Mutating a minibinder against a Paenibacillus glycosyl hydrolase

The target was a family 18 glycosyl hydrolase from Paenibacillus, possibly a single domain of it, and the binder was a 63-residue miniprotein.

Target sequence: MMTYDEHGVWSDPGPVASNPWIEASLHFAITYVPSEKVLMGLPAYGNDWNLSDPANKSNRFIEWKDMPKLIASTQATPMRDAVTGSMYFNYTDTDGAKHVVWYEDEASIKQKTQYTKTYWLAGVSVYAMGMEDQRFWEAVSAGLK

Starting binder: MTPEQREALRRAIPLAPGASMENYDRAERLFAGDFDVLVEPEPYRDENGRLRAHLHVIIVRRR

In silico complex, binder last:
Amino acid sequence: MMTYDEHGVWSDPGPVASNPWIEASLHFAITYVPSEKVLMGLPAYGNDWNLSDPANKSNRFIEWKDMPKLIASTQATPMRDAVTGSMYFNYTDTDGAKHVVWYEDEASIKQKTQYTKTYWLAGVSVYAMGMEDQRFWEAVSAGLK
Amino acid sequence: MTPEQREALRRAIPLAPGASMENYDRAERLFAGDFDVLVEPEPYRDENGRLRAHLHVIIVRRR
């Protein structure tokens, strides 16, 4: 089950995969497939929306491993959205354009991975190799175990 | 995965930028024992029309 891309660079801003959306997706999947054969998707990325671009052509995909550098360079203050379980922050770029970023952190990846136990799933499918680092894998391990 | 299998995978389809077997090995070491770690290629064409693959990393409980 591809439980990511609820929002992306093509859409309005929002989490890659909110908890309510994941839960609805998993409930649907296990109606048709035994839960022990279902893989849950995990996103090793976030998205950056340029809110000042009316053409909506400056949005960008941010790999997990690059997110700490973006937060540091923008001096942003990340916040957790209680409903979705996902992280977000706002910043103003060097051209004065306003941005919002939505991403997953260690805590949200751990929590989302715990759905594999809650729903008796086969495991996870991470999109994608090369985007993550050790912190990501440790969060996944913590959620699976 | 043996070194021979890793090289065969690399040669079959060029991987997406940034993908490496080092990340697979890191995951395999972390999950050894209770989980199987697999790689699933997802082919796509890049902006120049060349065939490449994103690699999904799959972690499955042993039951």

The site comprised a target strand including V124 to Y127, the following loop bearing M129, and a helix presenting W137, V140, S141 and L144. The binder's second strand paired with that strand, while its second helix lay against the target helix.

All structures and binding effects here were model predictions, and experiments might show otherwise. Every mutation was in the binder, and each variant was compared with the reference, meaning the best design so far.

1. N23->D/F35->S/I59->F scored far below the starting design. Binder N23 had rested on target M129 and E132, F35 on L144 and K145, and I59 on V124, W137 and L144. No reliable pose emerged. Removing one ring and crowding in another may have disrupted the hydrophobic packing, but the mutations could not be judged separately.

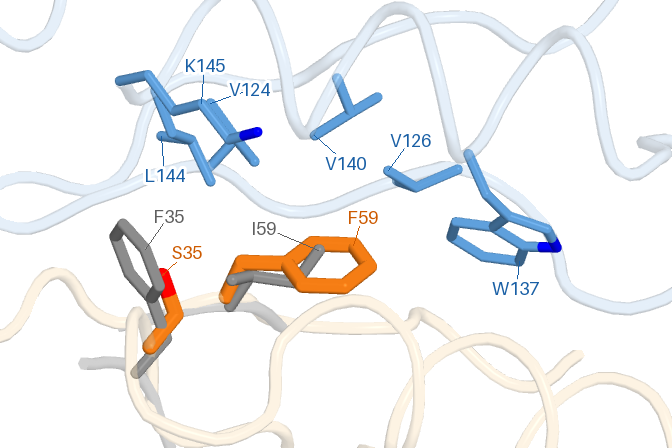
I59->F and F35->S near target V124, W137, L144 and K145, with old side chains gray, new ones orange and target residues blue. Here and below, any dashes link polar atoms that lie close in one sampled model; the text follows the consensus of the predictions, so the two can differ.

2. V57->T scored level with the reference, which was kept. In the second strand, valine had made a backbone hydrogen bond with target V126 and packed against M129 and W137. Threonine, similarly shaped but polar, lay against V126 and Y127 without that bond. The binder shifted, bringing its A12, I13 and A16 onto target M129, which perhaps compensated.

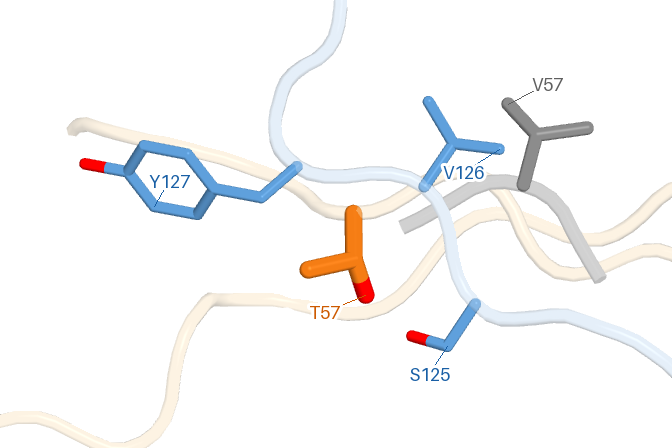
V57->T beside target S125, V126 and Y127, with the old binder superimposed on the new pose.

3. N23->D/H54->R/R61->L made no appreciable difference and was not adopted. Binder D23 sat near the like charge of target E132, and R54 preserved histidine's hydrogen bond to Y127. L61 gave up arginine's bonds to target T116 and L144 but kept the backbone pairing with A122, suggesting that those side-chain bonds were dispensable.

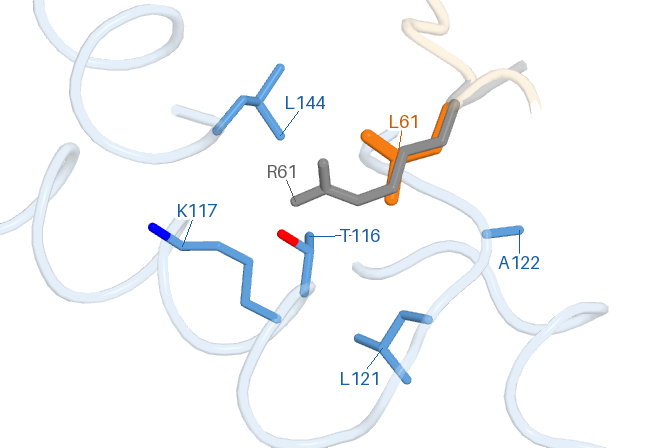
R61->L among target T116, L121, A122 and L144.

4. A27->D/I59->T/R61->H was computed to be strongly unfavorable, and no dependable pose was found. Binder A27 and I59 had both touched target W137, so a charge and a hydroxyl plausibly suited that nonpolar surface poorly. Their effects could not be separated from replacing R61 at the strand's end.

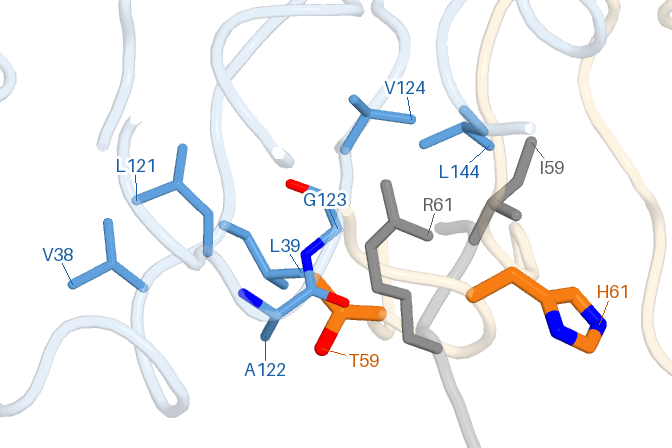
I59->T and R61->H near target A122, V124 and L144, with the variant superimposed on the earlier pose.

5. A19->W/R26->M/R63->I scored below the reference. In the binder's loop, W19 still touched target M129, while M26 in the second helix reached W137 as well as Q134. Terminal I63 lost arginine's contact with target W120 and its hydrogen bond to L121. The added hydrophobic bulk brought no net benefit, though the cause of the decline was unresolved.

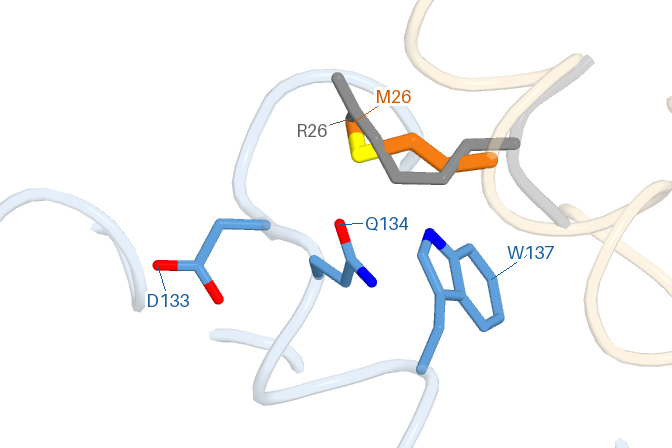
R26->M beside target D133, Q134 and W137.

6. V60->M left the outcome essentially unchanged, so valine stayed. This strand residue had only grazed target L39 and A122, and the longer methionine merely brushed G123 too, apparently finding no pocket to fill.

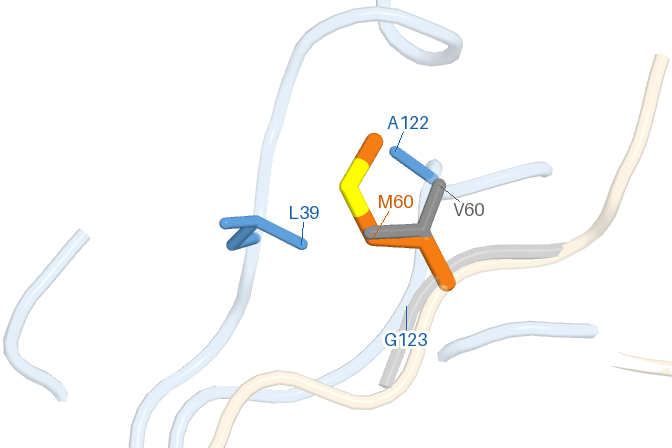
V60->M near target L39, A122 and G123.

7. F35->Y scored above the starting design and became the reference. In the binder's first strand, the ring stayed on target L144 but left K145. Elsewhere, binder L9 met target M129 and V60 settled against L39, while I59 lost touch with L144. Tyrosine's hydroxyl may have suited this edge of the hydrophobic patch, although it showed no hydrogen bond to the target in this model.

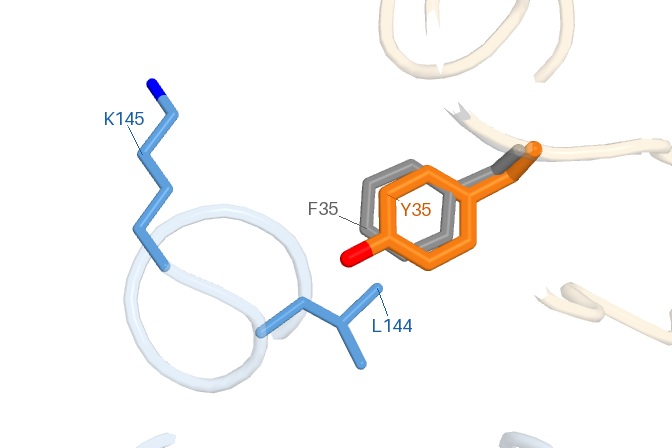
F35->Y beside target L144 and K145.

8. V57->T, now on the Y35 background, was computed to be unfavorable. Threonine again lost the backbone bond to target V126 and the packing on M129 and W137 as the binder shifted. Binder A12 and A16 reached target M129, but L9, N23 and V39 left it. The displaced pose had matched the starting design, yet apparently could not match this reference.

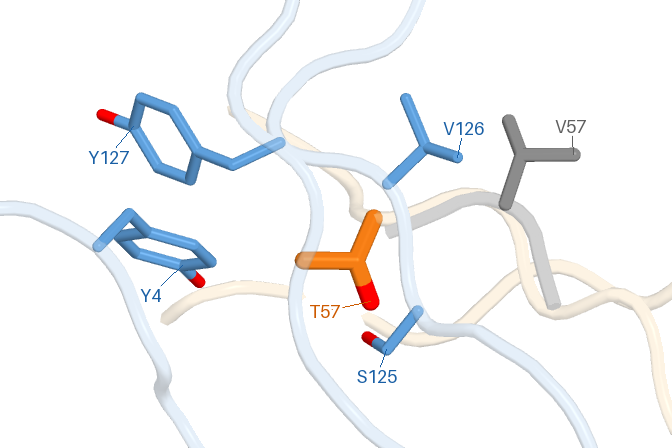
V57->T near target Y4, S125, V126 and Y127, with the old binder overlaid on the new pose.

9. L30->T scored below the reference. From the second helix, leucine had covered target W137, E138 and S141. The shorter threonine kept only W137 of these and added a hydrogen bond to Q134. That bond probably did not repay the lost coverage, and threonine is also a poorer helix former.

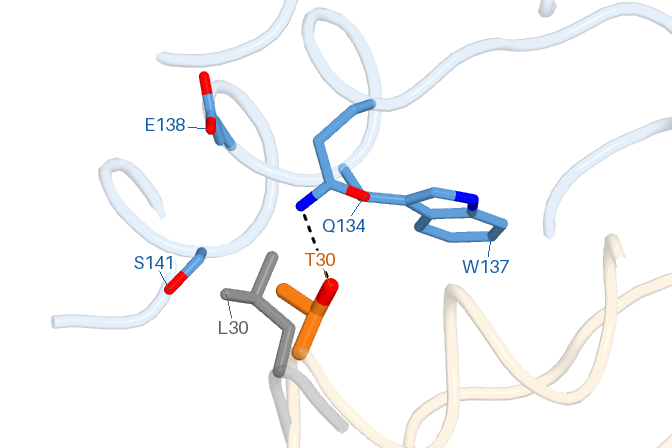
L30->T facing target Q134, W137, E138 and S141.

10. N23->S/R26->D/H54->D was computed to be roughly neutral and was set aside. Binder S23 only skimmed target M129. D26 lost the salt bridge that arginine made with target E132 in this reference, along with most of its packing, while D54 still hydrogen-bonded to Y127. Tolerance of two charge changes suggested that neither position needed a basic residue.

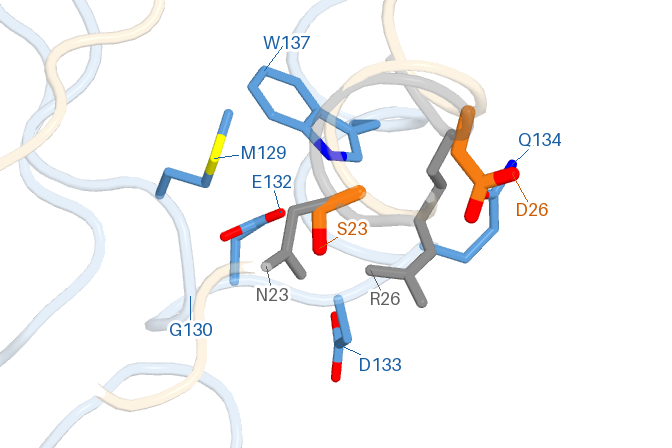
N23->S and R26->D near target M129, E132, Q134 and W137.

11. With L55->I/R61->Q/R63->N, the variant scored about even with the reference, which stood. Binder I55 retained both the backbone bond and the packing with target M129, and Q61 remained paired with A122. N63 lost only a glancing contact with target E36. The strand's main interactions survived, which likely explained the tie.

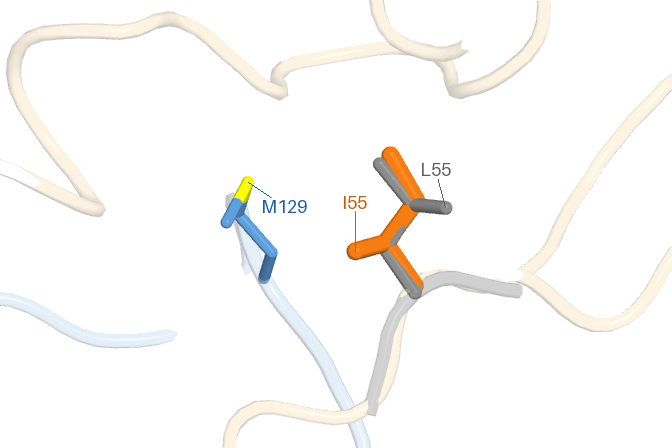
L55->I against target M129.

12. P14->R/N23->D/Y24->F was computed to be favorable, and all three mutations entered the reference. Position 14, in the first helix, had no stable target contact before or after. In the second helix, D23 withdrew from target M129, while F24 packed against it where tyrosine had hardly reached. Binder I13 also joined target M129, and Y35 hydrogen-bonded to the L144 backbone. A more hydrophobic cradle for methionine was a plausible cause, but no single mutation could be credited.

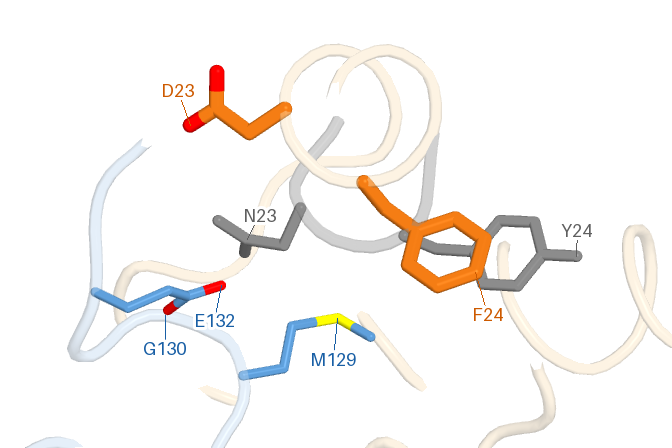
N23->D and Y24->F near target M129, G130 and E132.

13. A19->Y/R26->K/A27->V scored far below the new reference. Binder Y19 touched target M129 and G130, K26 lost Q134, and V27 stayed on W137. Meanwhile binder L9 and I13 came away from target M129. Larger residues at 19 and 27 may have pried open a close fit, though neither was tested alone.

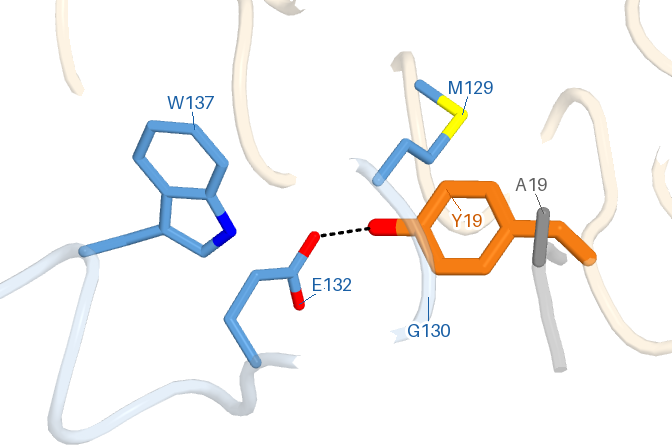
A19->Y near target M129, G130, E132 and W137.

14. L55->D proved strongly unfavorable in the computation. Leucine had held target M129 through both backbone and side chain, whereas aspartate hydrogen-bonded to Y127 in a shifted pose. Binder H56 took over the backbone bond, and L9, A19 and F24 all lost target M129. Since isoleucine had been tolerated, this position seemed to require a hydrophobic side chain.

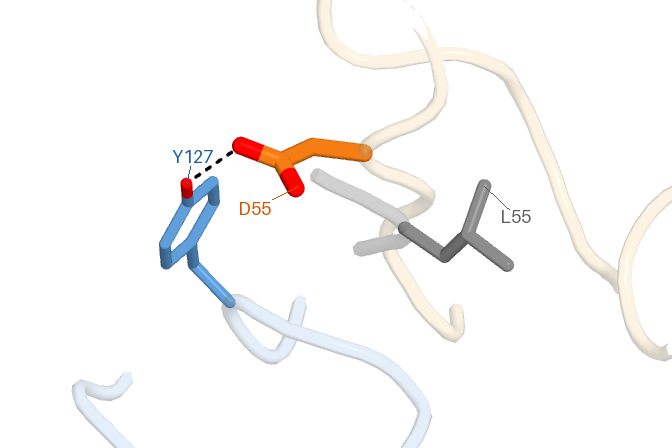
L55->D beside target Y127, with the old binder superimposed on the new pose.

15. D23->Y/Y35->A/R61->I scored below the reference. Binder position 23 remained out of steady contact, and A35 lost both of tyrosine's interactions with target L144. I61 kept its backbone bond to target A122 and packed against T116, G123 and L144. That new packing may have been too little to offset the missing ring.

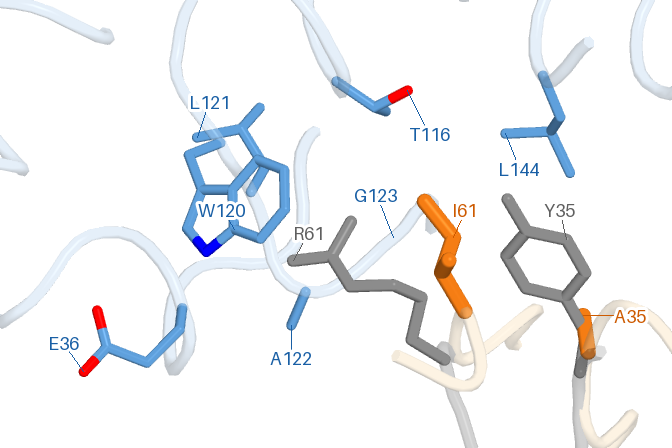
R61->I and Y35->A around target T116, A122, G123 and L144.

16. V57->T, on the background that included F24, scored far below the reference. Once more the pose shifted, and threonine lost the bond to target V126 and the packing on M129 and W137. Binder F24 also left target M129, and Y35 lost its bond to L144. The mutation's cost had grown with each improved reference, probably because more depended on the original strand alignment.

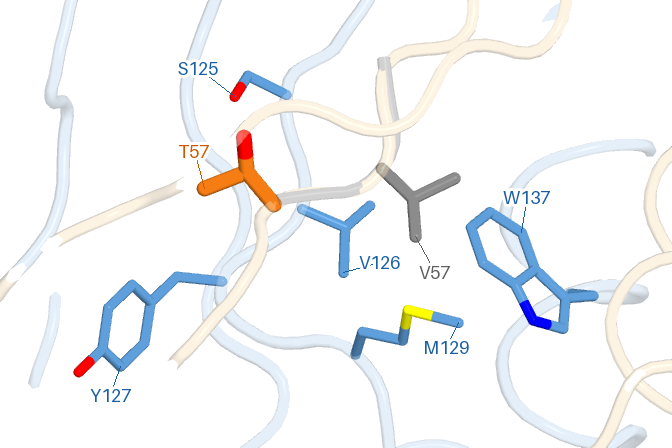
V57->T near target V126, Y127, M129 and W137, with the old binder and new pose both represented.

17. G18->L was computed to be unfavorable. This loop glycine had lightly touched target K65 and G130, and leucine added only a faint contact with E63. Binder L9 and V39 lost target M129, and R26 lost Q134. The loop may have relied on backbone angles that glycine adopts more easily.

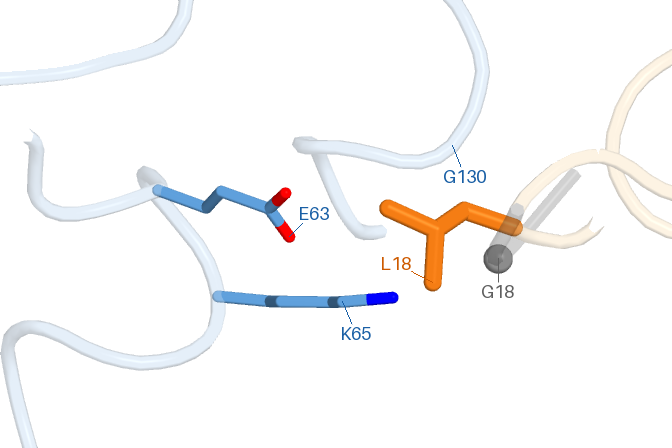
G18->L near target E63, K65 and G130.

The best design was variant 12, which carried P14->R/N23->D/Y24->F/F35->Y and scored far above the start, with a confidently predicted interface.

Final binder: MTPEQREALRRAIRLAPGASMEDFDRAERLFAGDYDVLVEPEPYRDENGRLRAHLHVIIVRRR

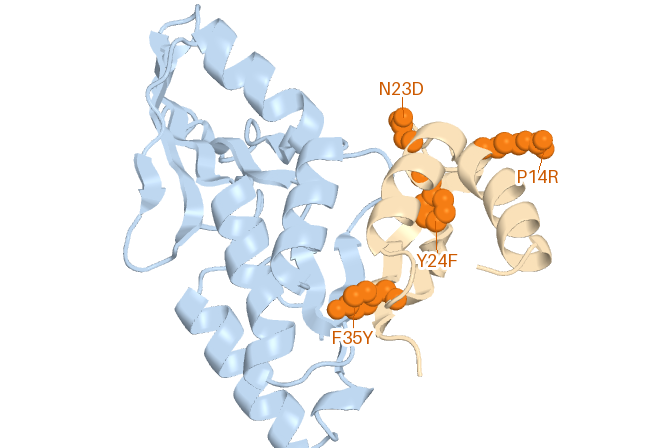
The final complex, with the target pale blue, the binder pale orange and side chains differing from the start as orange spheres.

Overall, the predictions favored a binder strand whose residues 55, 57, 59 and 61 paired through their backbones with target M129, V126, V124 and A122. They favored leucine or isoleucine at 55 and valine at 57, with binder L9, I13, A19, F24 and V39 completing a nonpolar enclosure around target M129. Target W137 was covered by binder A27, L30, F31 and I59, and L144 by F31 and preferably tyrosine at 35. Binder positions 23, 54, 60 and 61 were more permissive. The predictions argued against aspartate at 55, threonine at 30 or 57, and leucine in place of G18. On the weaker evidence of combined mutations, they also disfavored enlarging 19 or 27, replacing I59, or removing the ring at 35.